# Reading a nanobody interface with 8-oxo-dGTP diphosphatase

The target was a bacterial 8-oxo-dGTP diphosphatase: MEPIKVTAAIIIKNGKVFIAQRSKDDELSGKWEFPGGKIESGETPQQCLKRELFEEFGIETKILDYFGESIFDYGNKPIHLLSYFAEHLSGELILQVHQNYKWIESGELDKIDWAAADIELAEQLKQRLTK

The starting nanobody, numbered sequentially, was: QVQLVESGGGLVQPGGSLRLSCAASGFIFNFYGMNWVRQPPGKGLEWVSDISKHGTDKTYVDSVEGRFTIIRDNDKKMVYLQMTSLKTEDTAVYYCAKDDRPGGGLPLDHEGQGTQVTVSS

Structure prediction before any mutation:
Amino acid sequence: MEPIKVTAAIIIKNGKVFIAQRSKDDELSGKWEFPGGKIESGETPQQCLKRELFEEFGIETKILDYFGESIFDYGNKPIHLLSYFAEHLSGELILQVHQNYKWIESGELDKIDWAAADIELAEQLKQRLTK
Amino acid sequence: QVQLVESGGGLVQPGGSLRLSCAASGFIFNFYGMNWVRQPPGKGLEWVSDISKHGTDKTYVDSVEGRFTIIRDNDKKMVYLQMTSLKTEDTAVYYCAKDDRPGGGLPLDHEGQGTQVTVSS
Repeated sequence: MEPIKVTAAIIIKNGKVFIAQRSKDDELSGKWEFPGGKIESGETPQQCLKRELFEEFGIETKILDYFGESIFDYGNKPIHLLSYFAEHLSGELILQVHQNYKWIESGELDKIDWAAADIELAEQLKQRLTK
Repeated sequence: QVQLVESGGGLVQPGGSLRLSCAASGFIFNFYGMNWVRQPPGKGLEWVSDISKHGTDKTYVDSVEGRFTIIRDNDKKMVYLQMTSLKTEDTAVYYCAKDDRPGGGLPLDHEGQGTQVTVSS
């Protein structure tokens, strides 16, 4: 099976990183993630991220540089998580499906109860931001 | 609580058709992609098809492409699998499953009892 490609946004504002907590209804309830979603047919990763951030949080964003990727298997279905930096342009953050959100210091990235697919991204990001 | 209730299975001859239904509740349906998975006799679960949260993107395992169509109705919180040109190897218990994260991801373990499809000459 080909890997499922999913996008993730790294939003930094005032030196802090945006993270979101999954709903109690999800299999990964209570875990934290970098928000995003599955790339749909006809979308670029950047278009996907803009759409997902608006749908999930009601915010308009500018998608910046590609950061990197990580691969995670949920059993027999691998996820290929593609991450991009993003800038919050407008809109008040509203939780449409997540149960909580935080803006955290880069030094806290290794102290978060991450969803398994986001662990490698968080480690890479901490190394990047603390050099 | 996530609830997924499958129905529409049955006994059919090779070349026949069936339409499976999945009624969903307990989560914000239109934020999640949906899947059909199946368990053939004596085998593990196989992924069959998925459909994006808006219904605009659909994928299928190679063995069913061109024969099965996944459909969703976000207003009624329903997922369907229209199966045609059925083969004996399509015999399985069919389950629907919710994607693990909003916007897409891995399918969850099945939540319902499933619906039996038996293709037998």

All structures here were computed, so every effect on binding is a prediction rather than a measurement.

## The CDR3 loop and its surroundings

Predicted engagement of the target by the R101N/L106R mutant waned. Binder Arg101 had formed a salt bridge with target Glu33, while Leu106 had rested against target Tyr74 and Ile79. The mutant could not be placed reliably, and either mutation may have been responsible.

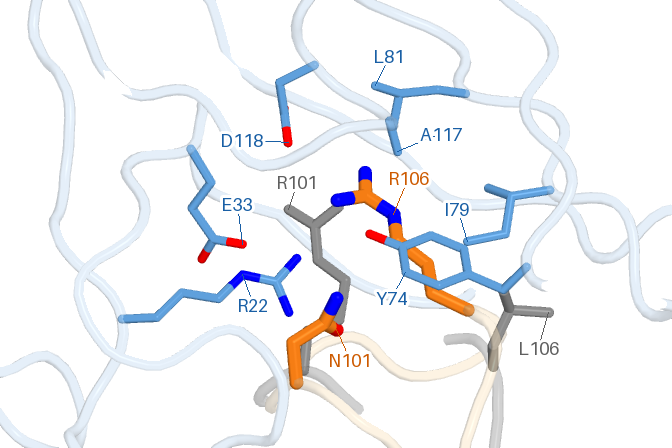
R101N and L106R overlaid on the earlier pose, with old side chains gray, new ones orange and target residues, including Glu33 and Tyr74, blue. In every panel, a dashed line is a polar contact in that particular model; a bond that most other predictions lack is treated as absent in the text.

After G103D, the binder was predicted to hold the target more loosely than the working design did. Gly103 had shared a backbone hydrogen bond with target Lys38. No dependable pose emerged, but such a close approach may leave little room for a side chain.

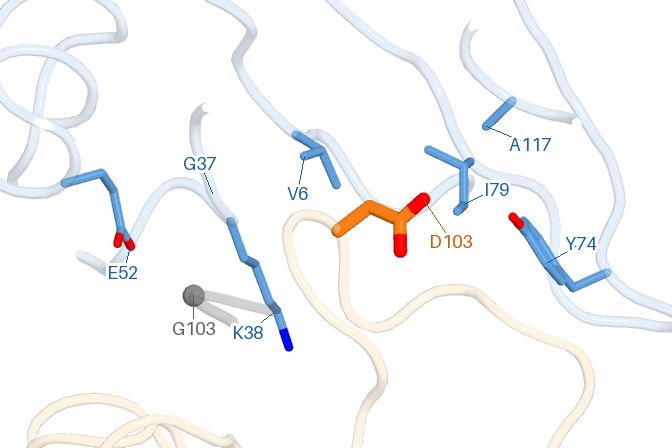
G103D overlaid on the earlier pose, near target Gly37, Lys38 and Glu52.

The L108W mutant was a stronger predicted binder and became the working design. Leu108 had made no lasting contact, whereas tryptophan reached target Lys77. A broad aromatic ring suits lysine's long, charged side chain, which may explain the gain.

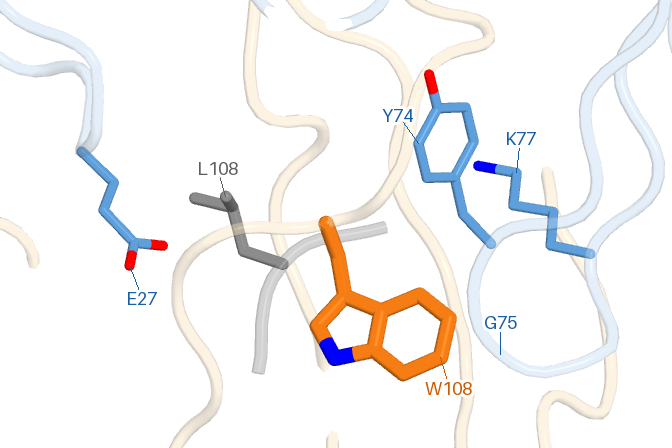
L108W with target Tyr74 and Lys77.

Relative to the working design, G55A with D99Y greatly weakened the modelled association. Gly55 had only grazed target Glu40, but Asp99 had formed a salt bridge with target Lys77. Losing that charge is a plausible cause, though the mutations were not separated and the new pose was uncertain.

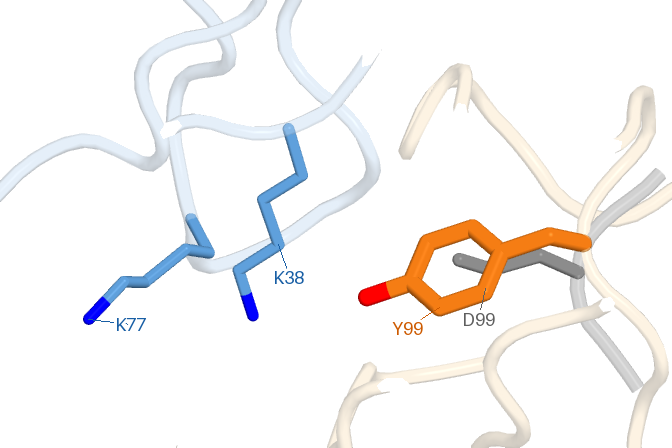
D99Y with target Lys38 and Lys77.

Together, F27Y and L106G sharply boosted predicted affinity, and both were kept. Binder residue 27 lost its contact with target Asp25, and residue 106 gave up packing against target Ile79 and Ala117. Meanwhile, binder Arg101 gained a hydrogen bond to the target's Thr7 backbone and a contact with its Gly36. Glycine may have let the loop settle better, although this pair alone could not assign the credit.

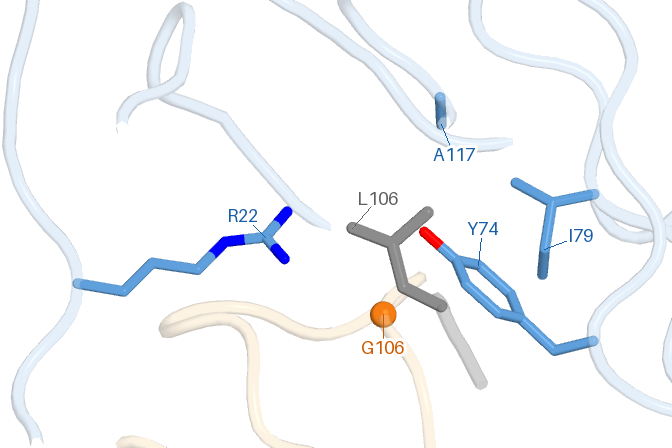
L106G with target Tyr74, Ile79 and Ala117.

## CDR2 and CDR3 side by side

With H54R and W108F, the predicted verdict was severe impairment. Arg54 replaced histidine's hydrogen bond to target Glu55 with a salt bridge, but put positive charge beside target Arg51. Phe108 touched target Lys77 yet lacked the hydrogen bond that Trp108 by then made to the backbone of target Tyr74. Either the repulsion or the missing bond could have mattered.

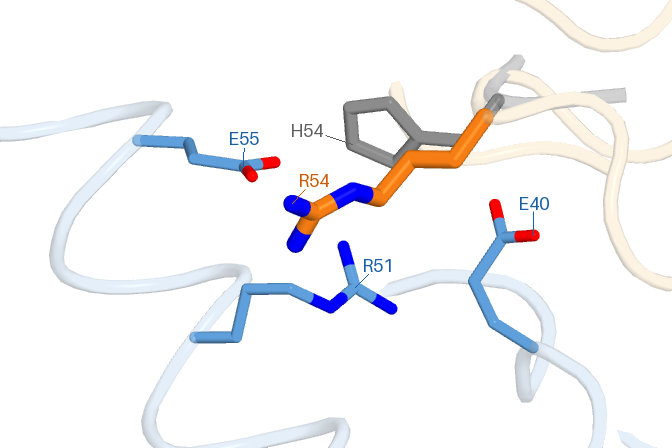
H54R with target Glu40, Arg51 and Glu55.

Modelled engagement by the S52G/R101N mutant fell steeply. Gly52 could not supply serine's hydrogen bond to target Glu40. Asn101 still touched target Arg22 but lost the salt bridge to target Glu33 and the bonds to the target backbone at Thr7 and Phe34. Short, neutral asparagine probably could not span that site.

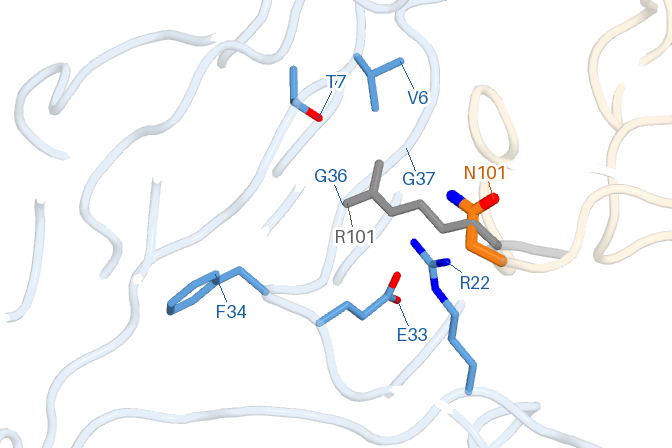
R101N with target Thr7, Arg22, Glu33 and Phe34.

After G105F, the binder's predicted hold was far looser than the working design's. Glycine had only brushed target Val6, Tyr74 and Ile79, while phenylalanine packed against Val6 and Ile79. Elsewhere, contacts were reshuffled, with binder Trp47 and Thr59 losing target Ile4 and Met1, respectively. Making room for the ring may have disturbed the wider fit.

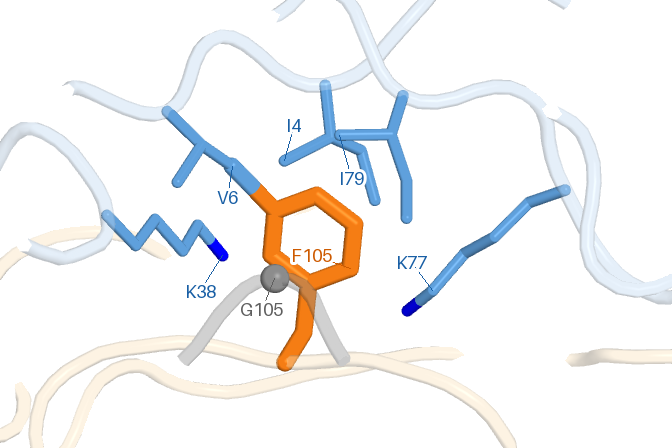
G105F with target Ile4, Val6 and Ile79.

The D50S/D100I mutant, set against the working design, was a much weaker predicted binder. Asp50 had formed salt bridges with target Lys38 and Lys77, which serine scarcely reached. Ile100 picked up contacts with target Arg22 and Leu28, so the lost charge pairing seemed the likelier cause.

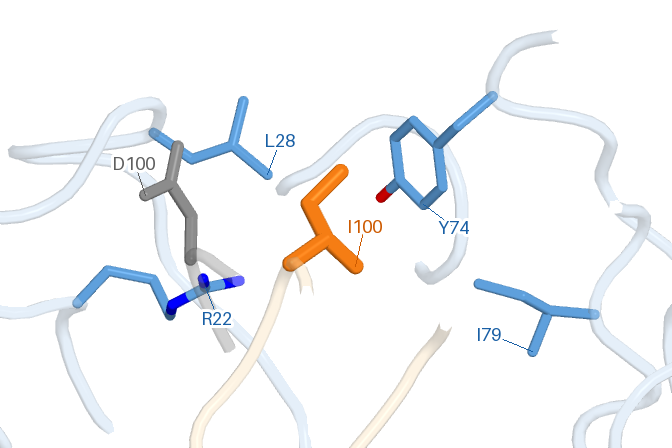
D100I with target Arg22 and Leu28.

Relative to the working design, T56N with P107W weakened the computed association. Asn56 kept a backbone hydrogen bond to target Glu40 but lost threonine's other bonds to that residue and to target Ser41. Trp107 lay against target Tyr74 as proline had. The contacts pointed toward position 56 without isolating it.

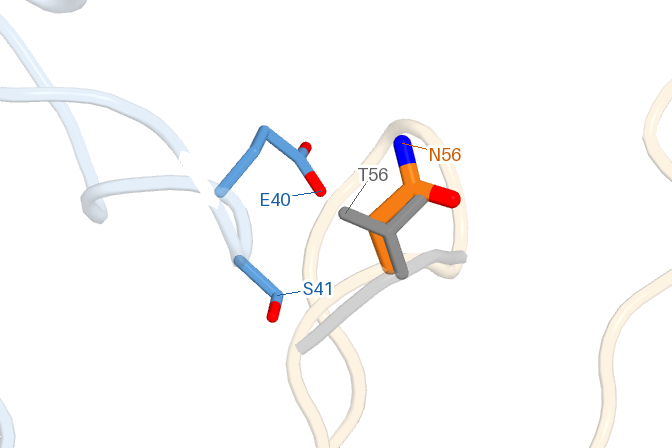
T56N with target Glu40 and Ser41.

## CDR1 and the other loops

The F31W mutation compromised predicted affinity. Phe31 had nestled against target Glu56, Gln96 and Val97, and tryptophan kept only the latter two. Binder Asp50 also lost its salt bridge to target Lys77, suggesting that the larger ring had effects beyond its own patch.

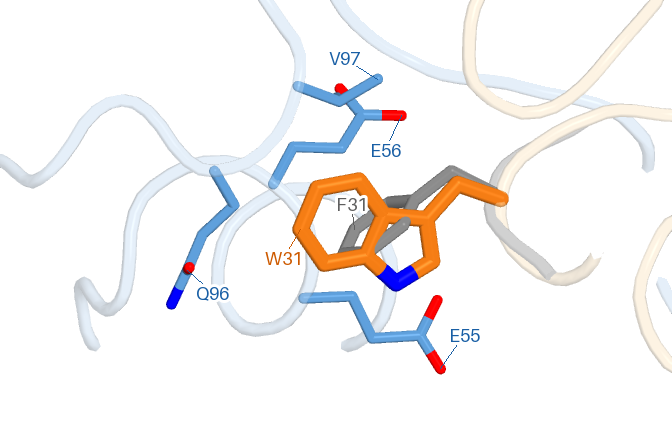
F31W with target Glu56, Gln96 and Val97.

With Y27F and K58T, the predicted verdict was essentially no change, and the working design stayed as it was. Neither ring at position 27 made steady contact, and both residues at position 58 merely skimmed target Lys38. Tolerance of the returning phenylalanine hinted that L106G had driven the earlier gain.

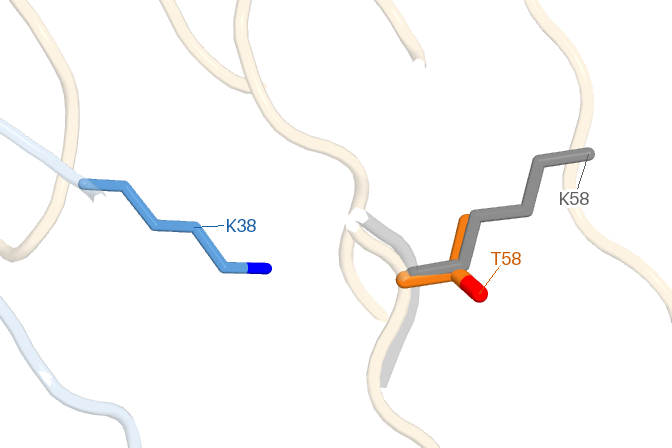
K58T with target Lys38.

Predicted engagement by the R101F mutant dropped sharply, and no reliable pose was found. Phenylalanine could offer neither arginine's charge to target Glu33 nor its hydrogen bonds to the target backbone at Thr7 and Phe34. As a single mutation, this gave the clearest evidence that Arg101 mattered.

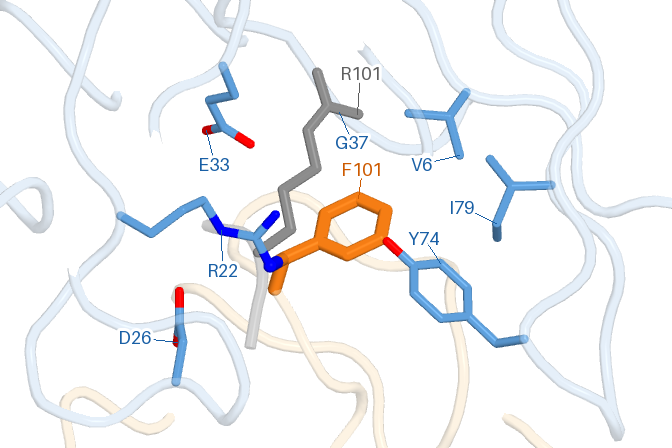
R101F with target Arg22 and Glu33.

After I28A and K58D, the binder was predicted to hold on more tightly, and this mutant became the working design. Residue 28 traded a glancing contact with target Gln96 for one with Val97, while residue 58 stayed at the fringe of target Lys38. An acid near that lysine may have improved the electrostatics, but the direct contacts did not explain the gain.

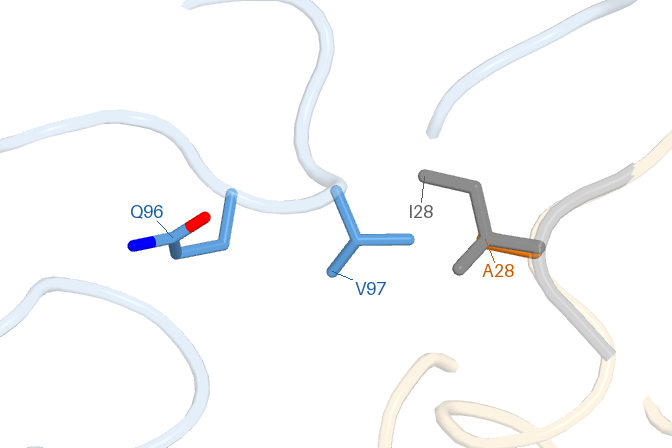
I28A with target Gln96 and Val97.

## Around the target's Lys38 and Glu40

The G55I/D99E mutant was a far weaker predicted binder than the working design. Ile55 lost glycine's faint contact with target Glu40, while Glu99 preserved the salt bridge to target Lys77. Binder Trp47 came away from target Ile4 and Lys77. Bulk in the CDR2 turn or the longer acid might have strained the fit; both poorly performing mutants at these positions changed them together.

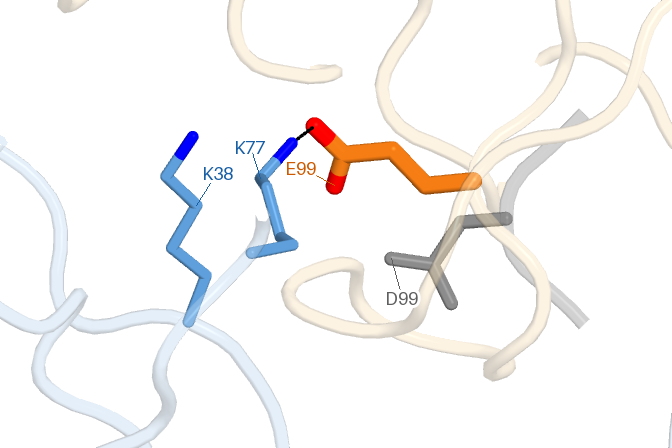
D99E with target Lys38 and Lys77.

Relative to the working design, R101L with G103K greatly weakened the predicted association and shifted the pose. Leu101 left arginine's polar network for target Asp26 and Val97. Lys103 reached target Glu33 and Phe34 and paired with target Asp118, but the backbone bond to target Lys38 was gone. A positive charge supplied from elsewhere in the loop apparently could not replace the original arrangement.

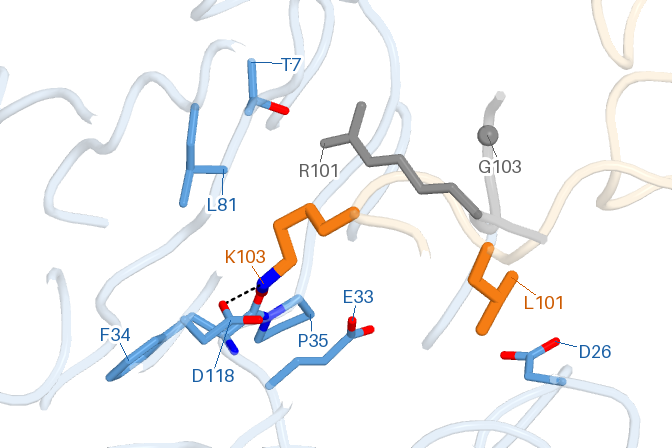
R101L and G103K near target Asp26, Glu33 and Asp118, with the old binder overlaid on the new pose.

The H54Y mutation left predicted affinity about the same and was not carried forward. Tyrosine reproduced histidine's hydrogen bonds to target Glu40 and Glu55 and its packing against target Arg51. Both rings can donate a hydrogen bond while remaining neutral, which may suit this patch of mixed charge.

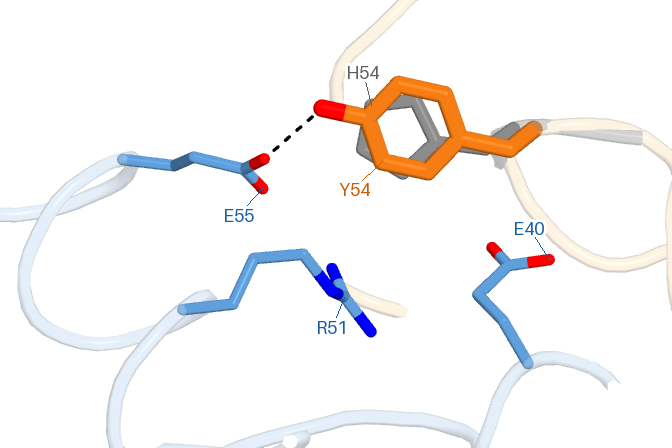
H54Y with target Glu40, Arg51 and Glu55.

## The whole interface

The best design overall carried F27Y, I28A, K58D, L106G and L108W, and was predicted to bind far better than the start, in a confidently modelled pose: QVQLVESGGGLVQPGGSLRLSCAASGYAFNFYGMNWVRQPPGKGLEWVSDISKHGTDDTYVDSVEGRFTIIRDNDKKMVYLQMTSLKTEDTAVYYCAKDDRPGGGGPWDHEGQGTQVTVSS

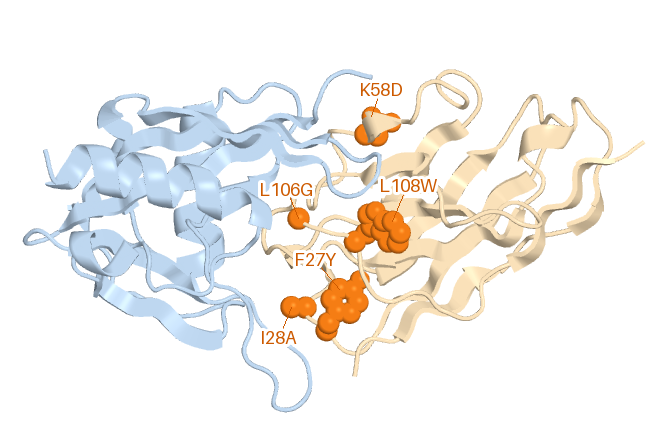
The final complex, with the target pale blue, the binder pale orange and side chains that differ from the start as orange spheres.

The predictions favored a binder that matched the target's charges and exposed backbone. Arginine at binder position 101 paired with target Glu33 and bonded to the Thr7 and Phe34 backbone. Aspartates at 50, 57 and 99 met the target's Lys38 and Lys77, while small hydroxyl side chains at 52 and 56 bonded to its Glu40. Support for these acids and hydroxyls came only from contacts and paired mutations.

Around that polar core, the models preferred a binder with phenylalanine at 31, histidine or tyrosine at 54, tryptophan at 108, and glycine at 103, 105 and probably 106. They argued against replacing Arg101, enlarging Phe31 or adding bulk to those glycines, and more tentatively against changing Gly55 or putting a positive charge at 54, beside target Arg51.